# Side-chain swaps in a minibinder against a TRASH domain protein

A leucine on an accessible β-strand marked this site on the TRASH domain-containing protein from Sulfolobaceae, offering a partner both its backbone and its side chain.

Target sequence: MQDPVCKMEVENTTPYRINYRGITYYFCSKGCLDEFKKNLTKYVSPADLNKKIDVKIVYCRPCKYMDRALNLARDILSYFEEVNVELVQGDRGILDIYVNDELVFSRYIEKRFPESEEILKSIGQKLQLARQS

Starting 81-residue minibinder: GEIEELKELARRFLASGGPFDVGGAMPIVRFILKDDEMSRRMKEESPEIYSYIDPSPDTIILSRETLKEIVKTFLKIVEEQ

Here is the predicted structure of the unmutated complex.
Amino acid sequence: MQDPVCKMEVENTTPYRINYRGITYYFCSKGCLDEFKKNLTKYVSPADLNKKIDVKIVYCRPCKYMDRALNLARDILSYFEEVNVELVQGDRGILDIYVNDELVFSRYIEKRFPESEEILKSIGQKLQLARQS
Amino acid sequence: GEIEELKELARRFLASGGPFDVGGAMPIVRFILKDDEMSRRMKEESPEIYSYIDPSPDTIILSRETLKEIVKTFLKIVEEQ
Repeated sequence: MQDPVCKMEVENTTPYRINYRGITYYFCSKGCLDEFKKNLTKYVSPADLNKKIDVKIVYCRPCKYMDRALNLARDILSYFEEVNVELVQGDRGILDIYVNDELVFSRYIEKRFPESEEILKSIGQKLQLARQS
Repeated sequence: GEIEELKELARRFLASGGPFDVGGAMPIVRFILKDDEMSRRMKEESPEIYSYIDPSPDTIILSRETLKEIVKTFLKIVEEQ
């Protein structure tokens, strides 16, 4: 395995690693891991960025929407193999869901909570398109 | 009790080898996030692995691979008891 920051060869048993968008990156040191986290676009190839489906759920933590976000994440991860789910805390009643940076659901707009099935369908459609590209 | 049930879920999840079996992992993630002492112990045992699920100020990053690392770390901590 090659450390994407310093280009040094490393074993996949290194404790310094991160999974980003379904790809595991391995590092020789904590310093390289931290630099990668800080400057992702510098070290992640455009081809790797385009191969994965990322889901981002922005959820109101004071509203206690974290359990809803975790349940949705569970359903997404159970159904899709090559999807990463990022949960980002927010406030003021937000529950926004992005698939590959595209907003696909907003509690503010829809005036309701999302059903897992509609979100799974949106992800499936984007995953189908990514495979064809 | 609850810890013994979570230990059994952790063992089953790690042994499954299936890419879609997050059912065993999510109760563990939920417990870590809700139990302040377990959160602290996870952070002390592996700051890097804990960073995948540290909601403040960071985001929670869930994937099959991060879940495996989280569950392995959890099981190591609770088996020391």

That leucine, target Leu87, paired with binder Ile60, while target Val85 paired with binder Leu62. Alongside, the binder's second helix lay against target Leu70, Arg74 and Leu77 and formed salt bridges with Asp67. Every structure and outcome here reflects a computed view of the interface, and none was measured in a lab. Each variant was made from the best binder so far, called the parent.

## Tyr52→Phe

Binder Tyr52, in a loop, grazed target Arg17 and Asn19. Removing its hydroxyl was predicted to leave binding unchanged. Phe52 held no lasting contact and binder Val22 lost target Ser78, so neither touch seemed important. The parent stayed.

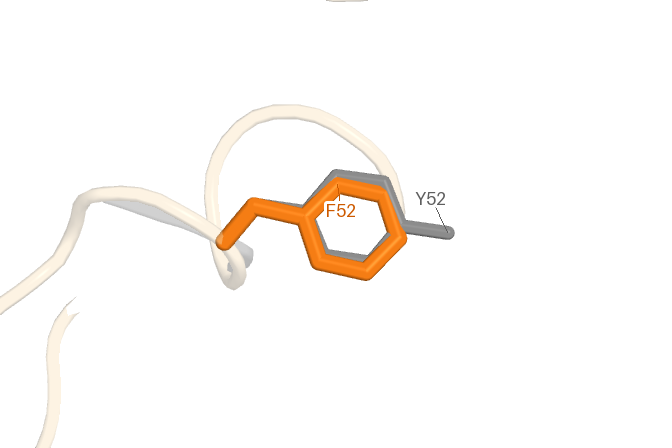
Tyr52→Phe, with the old side chain gray and the new one orange; target residues, blue in the close-ups, were too distant to draw here. Dashes in these pictures mark polar contacts in a single prediction; the text follows the consensus of the predictions, so the two can differ.

## Phe20→Leu/Val22→Ile

Binder loop residue Phe20 rested on target Ser78 and Tyr79, and binder Val22, in the second helix, on Leu77 and Ser78. Predicted binding for this pair was flat, and it was not kept. Ile22 retained valine's partners while Leu20 let go. New contacts elsewhere, from binder Glu48 to target Asn12 and binder Glu65 to target Lys52, may have compensated.

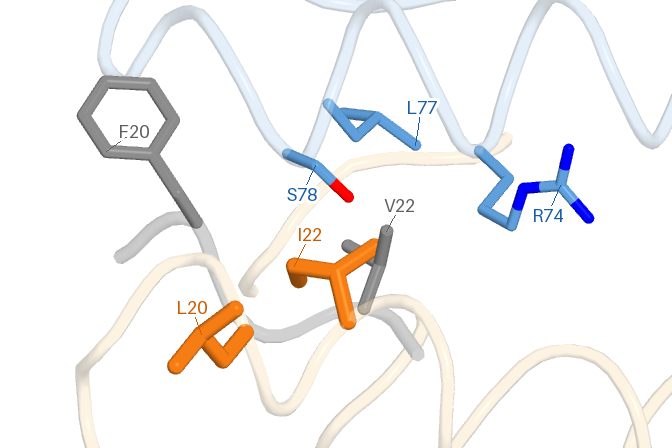
Phe20→Leu/Val22→Ile beside target Arg74, Leu77 and Ser78.

## Glu48→Leu/Leu62→Phe

Binder Glu48 brushed target Arg17 from a loop, and Leu62 made its strand pairing with target Val85. There was reason to expect much weaker binding from these swaps. No reliable complex emerged. A rigid ring at 62 may have crowded the interface, though the two effects could not be separated.

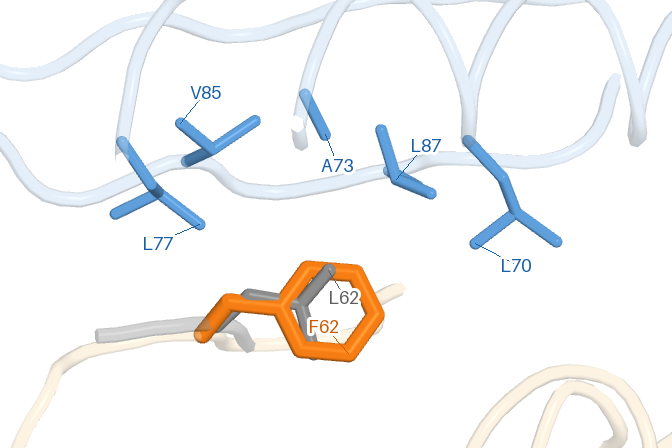
Leu62→Phe overlaid on the parent's pose, near target Leu70, Ala73, Leu77, Val85 and Leu87.

## Leu33→Met/Leu67→Ser

Binder Leu33, in the second helix, and Leu67, in the fourth, lightly touched target Met66 and Leu77, respectively. Replacing both left a weaker binder in the prediction. Met33 did settle against target Met66 and Leu70, so the new contacts did not explain the loss. Perhaps serine removed hydrophobic support within the binder.

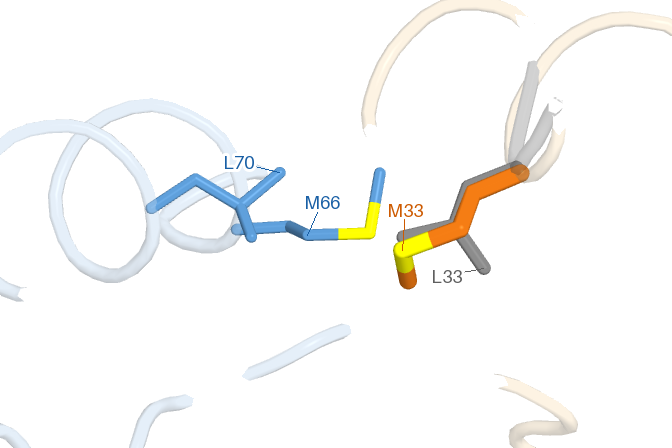
Leu33→Met with target Met66 and Leu70.

## Thr59→Tyr/Ile60→Tyr

Binder Thr59, just before the strand, hydrogen-bonded to target Glu86 and leaned on Val88, while Ile60 lay against target Leu87. The double swap weakened computed binding. The binder's new Tyr59 reached target Leu40 but gave up the Glu86 hydrogen bond and the Val88 contact. Its Tyr60 kept the strand pairing and hydrogen-bonded to the target's own Tyr59. Either the lost threonine contacts or the added bulk could have been responsible.

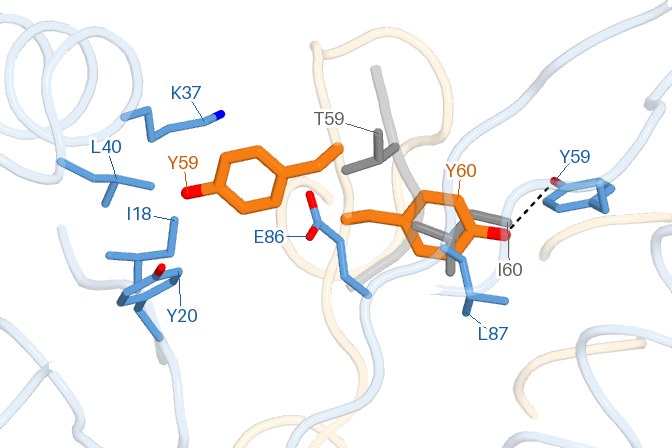
Thr59→Tyr/Ile60→Tyr among target residues including Leu40, Tyr59, Glu86 and Leu87.

## Val22→Thr/Leu62→Trp

Binder Val22 touched target Leu77 and Ser78, and binder Leu62 paired with Val85. With threonine and tryptophan in their places, predicted binding was sharply down. The variant could not be placed with confidence. The bulky indole seemed the likelier cause, although neither swap was tested alone.

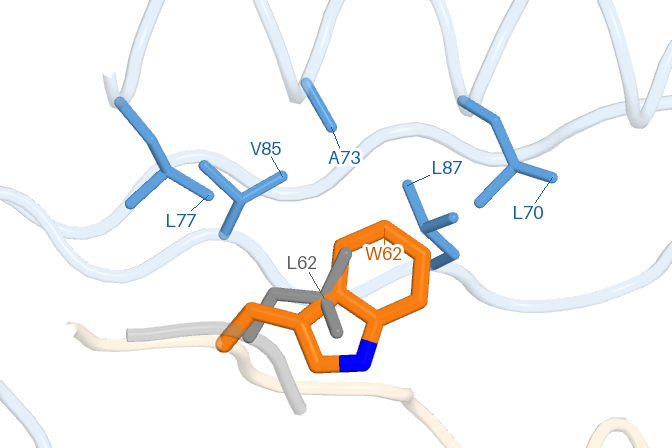
Leu62→Trp overlaid on the parent's pose, with target Leu70, Ala73, Leu77, Val85 and Leu87.

## Ile60→Arg

Binder Ile60 met target Leu87 through both backbone and side chain. Arginine here was expected to make binding far weaker. No dependable pose remained, plausibly because a long, charged side chain was a poor cover for the target's leucine and approached its positive Arg61.

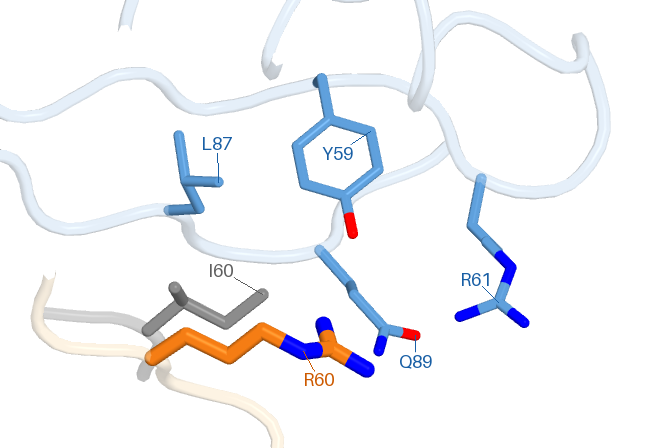
Ile60→Arg with target Tyr59, Arg61, Leu87 and Gln89.

## Pro19→Arg

Binder Pro19 sat in a loop with no persistent target contact. Arginine left the design a stronger binder, as modelled, and this variant became the parent. Arg19 formed a salt bridge with target Glu81, and binder Pro55 picked up target Met66. The gain probably came from matching a peripheral charge without disturbing the paired strand.

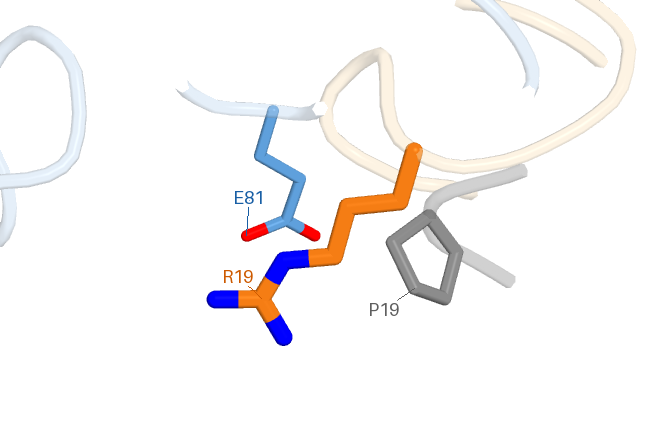
Pro19→Arg with target Glu81.

## Leu33→Val/Leu62→Phe

Binder Leu33 skimmed target Met66, while Leu62 held the backbone of target Val85. Together these swaps greatly weakened predicted binding, and no convincing arrangement was found. Phe62 had now fared badly with different companions, which pointed toward the ring without isolating it.

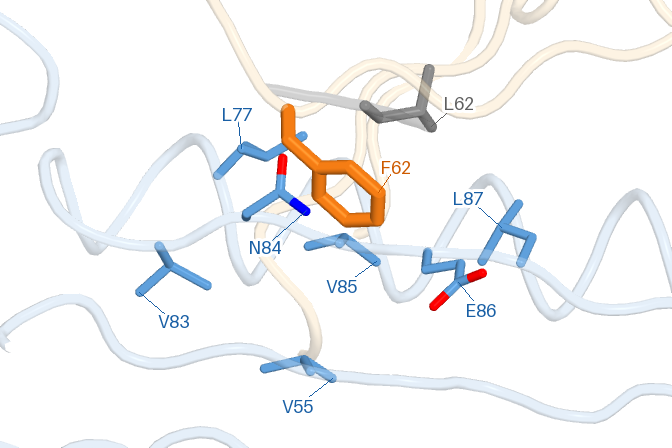
Leu62→Phe overlaid on the parent's pose, near target residues including Leu77, Val83, Val85 and Leu87.

## Leu62→His/Leu67→Lys

Two binder leucines turned polar: Leu62, paired with target Val85, and Leu67, which just reached target Leu77. The computed call was that binding fell steeply. The pose became uncertain, perhaps because polar groups were costly to bury in these hydrophobic surroundings.

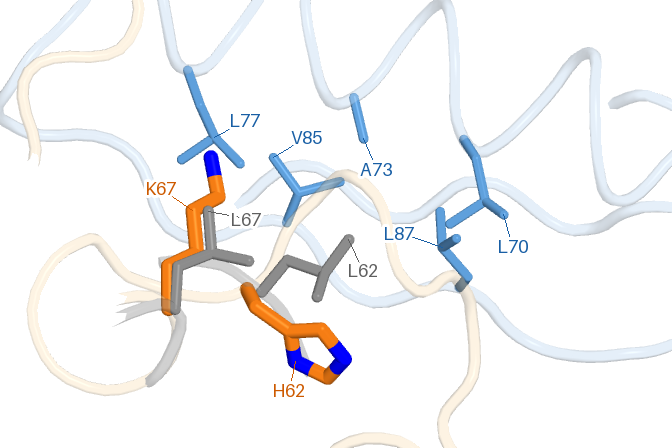
Leu62→His/Leu67→Lys overlaid on the parent's pose, with target Leu70, Ala73, Leu77, Val85 and Leu87.

## Ile60→Arg alongside Arg19

Binder Ile60, the partner of target Leu87, was changed to arginine in the parent carrying Arg19. There was again reason to expect far weaker binding, and no trustworthy pose. The peripheral salt bridge apparently could not offset a disruption at the strand.

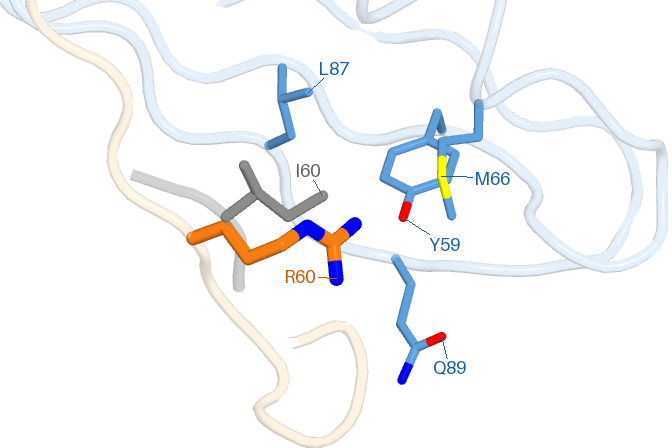
Ile60→Arg overlaid on the parent's pose, with target Tyr59, Met66, Leu87 and Gln89.

## Leu62→Met

Binder Leu62, across from target Val85, was changed on its own. Methionine left a weaker binder by prediction. It kept the backbone pairing and touched target Leu70 and Leu77, while binder Pro55 lost target Met66. Hydrophobicity alone therefore seemed insufficient, and leucine's branched shape may have fitted better than a flexible chain.

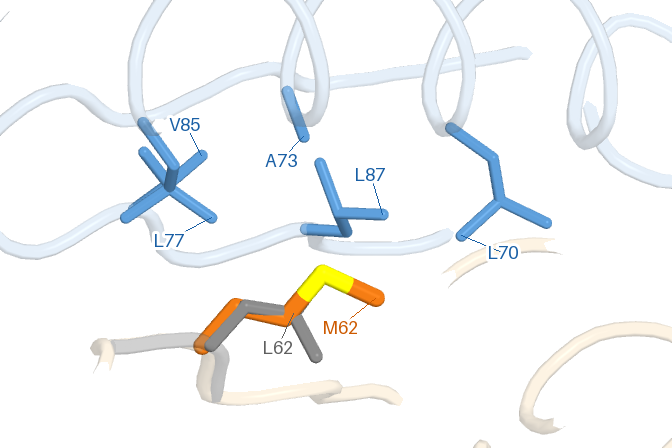
Leu62→Met with target Leu70, Ala73, Leu77, Val85 and Leu87.

## Ile60→Phe/Leu67→Phe

Binder Ile60 lay on target Leu87, and binder Leu67 made a glancing contact with target Leu77. Phenylalanine at both positions severely weakened predicted binding and left the complex poorly defined. A ring at 60 may have fitted the strand less well than isoleucine, but crowding at binder position 67 could also have contributed.

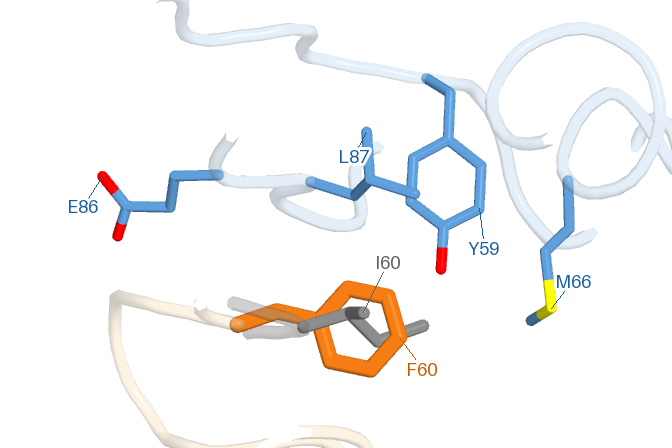
Ile60→Phe overlaid on the parent's pose, with target Tyr59, Met66, Glu86 and Leu87.

## Val22→His

Binder Val22 sat against target Leu77 and Ser78. With histidine, modelled binding was essentially flat, and the swap was not carried forward. His22 had no stable partner, and binder Arg64 lost its hydrogen bonds to the backbone of those same target residues. This edge of the interface appeared forgiving.

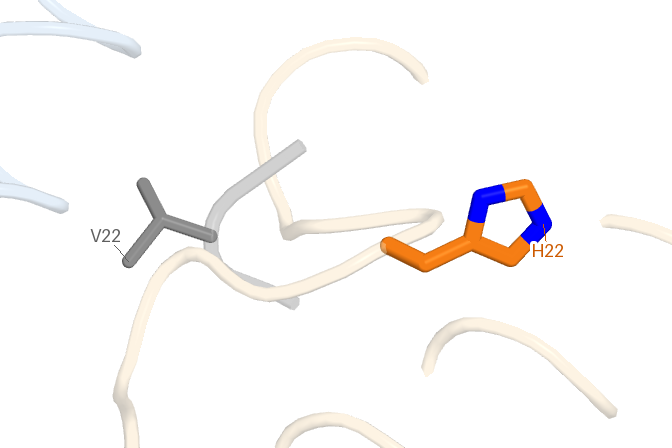
Val22→His, with no target residue near enough to draw.

## Leu62→Thr

Binder Leu62, the strand partner of target Val85, became the smaller, polar threonine. There was reason to expect much weaker binding. Thr62 preserved the pairing and even added a hydrogen bond to the Val85 backbone, while binder Pro55 and Arg64 no longer rested on target Met66 and Glu81, respectively. The extra bond presumably could not replace leucine's fit among nonpolar neighbours.

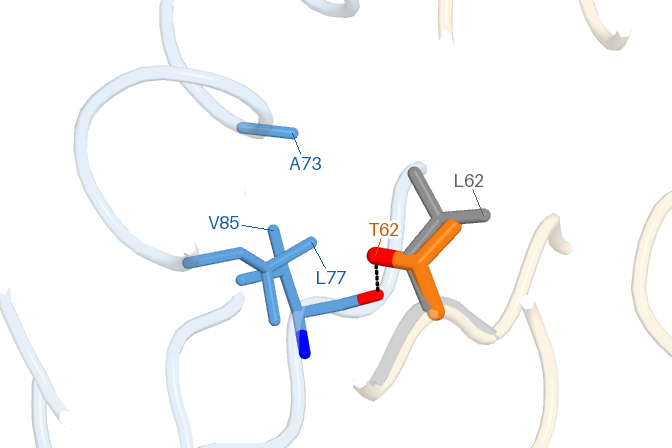
Leu62→Thr with target Ala73, Leu77 and Val85.

## Leu62→Arg

Arginine next took the place of binder Leu62 opposite target Val85. It left a far weaker binder in the prediction, with no credible pose. The likely difficulty was accommodating a long, charged side chain beside target Leu70, Leu77 and Leu87, none of which could balance the charge.

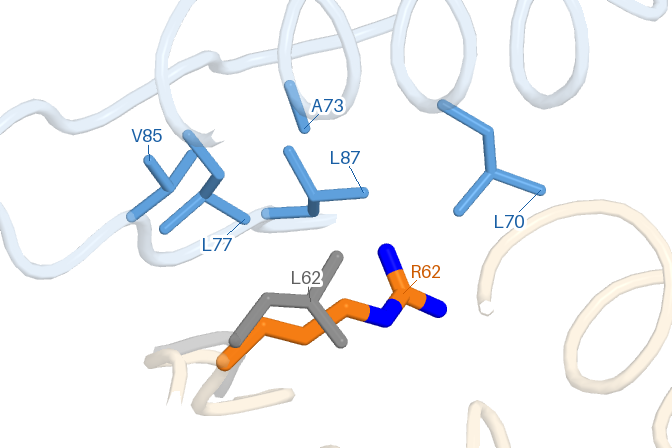
Leu62→Arg overlaid on the parent's pose, with target Leu70, Ala73, Leu77, Val85 and Leu87.

## Asp58→Gly/Glu65→Asp

Binder Asp58, in the loop leading into the strand, grazed target Leu87 and Gln89, while Glu65, in the binder's fourth helix, had no regular partner. The pair strengthened computed binding and became the parent. Gly58 made a backbone hydrogen bond with the backbone of target Gln89, and Asp65 remained free. Glycine's flexibility may have let the strand pairing extend, although neither swap was tried separately.

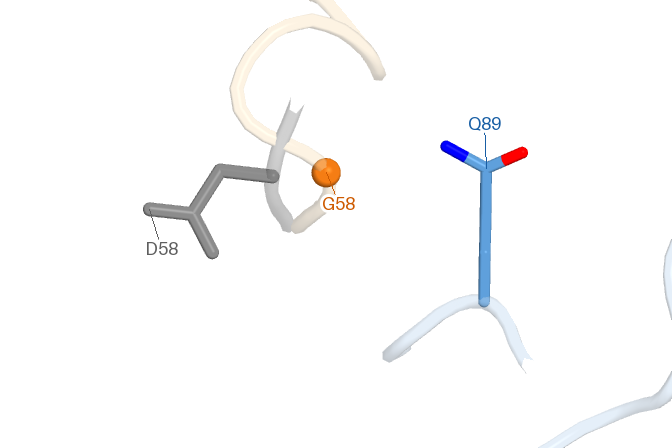
Asp58→Gly with target Gln89.

## Tyr52→Asn/Pro57→Ser

In this parent, neither Tyr52 nor Pro57, both binder loop residues, touched the target consistently. With the two replaced, predicted binding was up, and the variant became the parent. The pose shifted, with Asn52 resting on target Ile18 and Ser57 still unengaged. In the binder's second helix, Val29 met target Leu70, Lys34 met target Met66, and the Leu33 backbone hydrogen-bonded to target Arg61. In exchange, binder Arg30 lost target Asn71, and binder Pro55 lost target Arg61 and Gln89. A more adaptable loop may have let the binder seat better, but the credit could not be divided between the swaps.

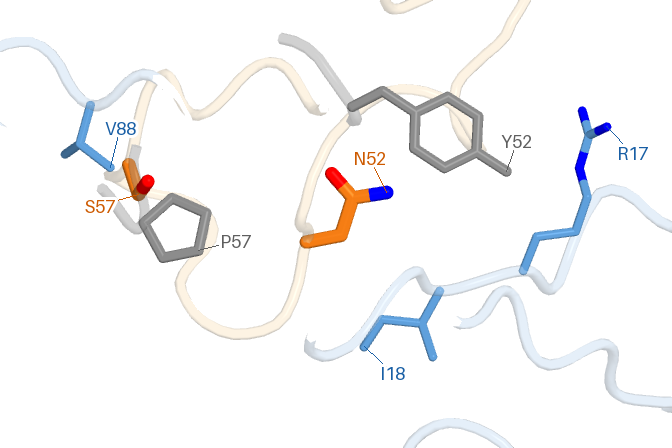
Tyr52→Asn/Pro57→Ser with target Arg17, Ile18 and Val88.

## Gly23→Pro/Pro55→Glu

Binder Gly23, in the second helix, just reached target Arg74, and binder loop residue Pro55 skimmed target Lys37. These swaps were expected to make binding neither stronger nor weaker, and the parent stayed. Binder Pro23 and Val22 both lay against target Arg74, and Glu55 formed a salt bridge with target Lys37. The contacts did not explain why no gain followed.

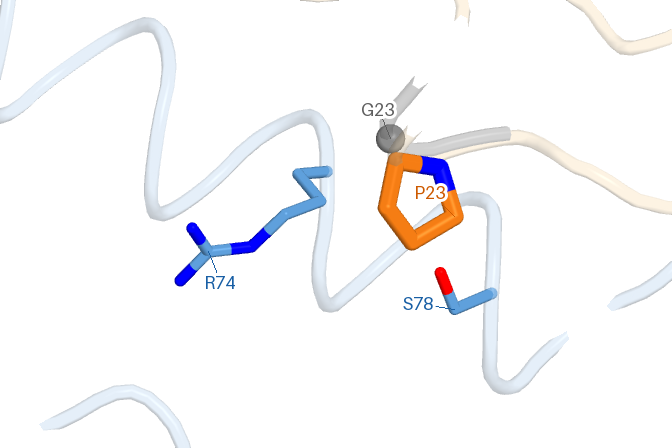
Gly23→Pro with target Arg74 and Ser78.

## The final design and what the target favored

The best design carried Pro19→Arg/Tyr52→Asn/Pro57→Ser/Asp58→Gly/Glu65→Asp. It was predicted to bind far better than the starting minibinder, with a confidently modelled interface.

Final sequence: GEIEELKELARRFLASGGRFDVGGAMPIVRFILKDDEMSRRMKEESPEIYSNIDPSSGTIILSRDTLKEIVKTFLKIVEEQ

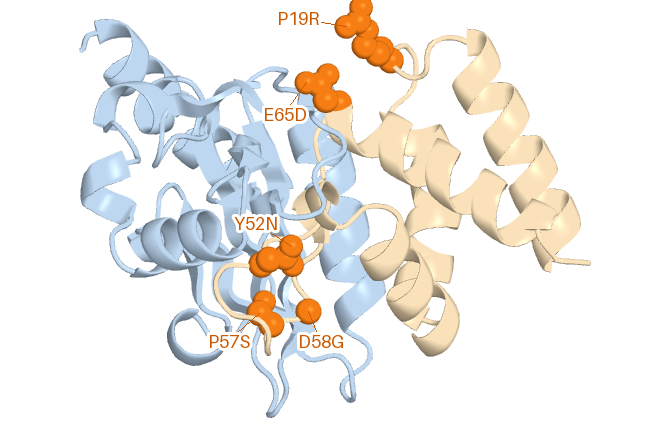
The whole final complex, with the target pale blue, the binder pale orange, and side chains that differ from the start as orange spheres.

Above all, the predictions favored a short binder strand paired with target Val85 and Leu87, carrying branched aliphatic side chains: isoleucine at 60 and leucine at 62. Beside it, the binder's second helix supplied nonpolar cover, with Val22 on target Leu77, Val29 on target Leu70 and Leu33 on target Met66, although position 22 tolerated isoleucine or histidine. Complementary charges ringed this core, with binder Arg30, Asp36, Glu48 and Arg64 meeting target Asp67, Arg61, Arg17 and Glu81, respectively.

Every predicted gain involved a binder loop. Arginine at 19 helped when introduced, though its salt bridge was not among the final contacts. Glycine at 58 and the smaller or more flexible residues at 52 and 57 came in favorable pairs. The predictions argued against charge at binder position 60 or 62, and against threonine or even methionine at 62. Aromatic rings at either position, and replacements of binder Leu67, also fared poorly, though always alongside another swap. The favored course was to keep the aliphatic strand intact and adjust the loops around it, without counting on an added contact alone to improve predicted binding.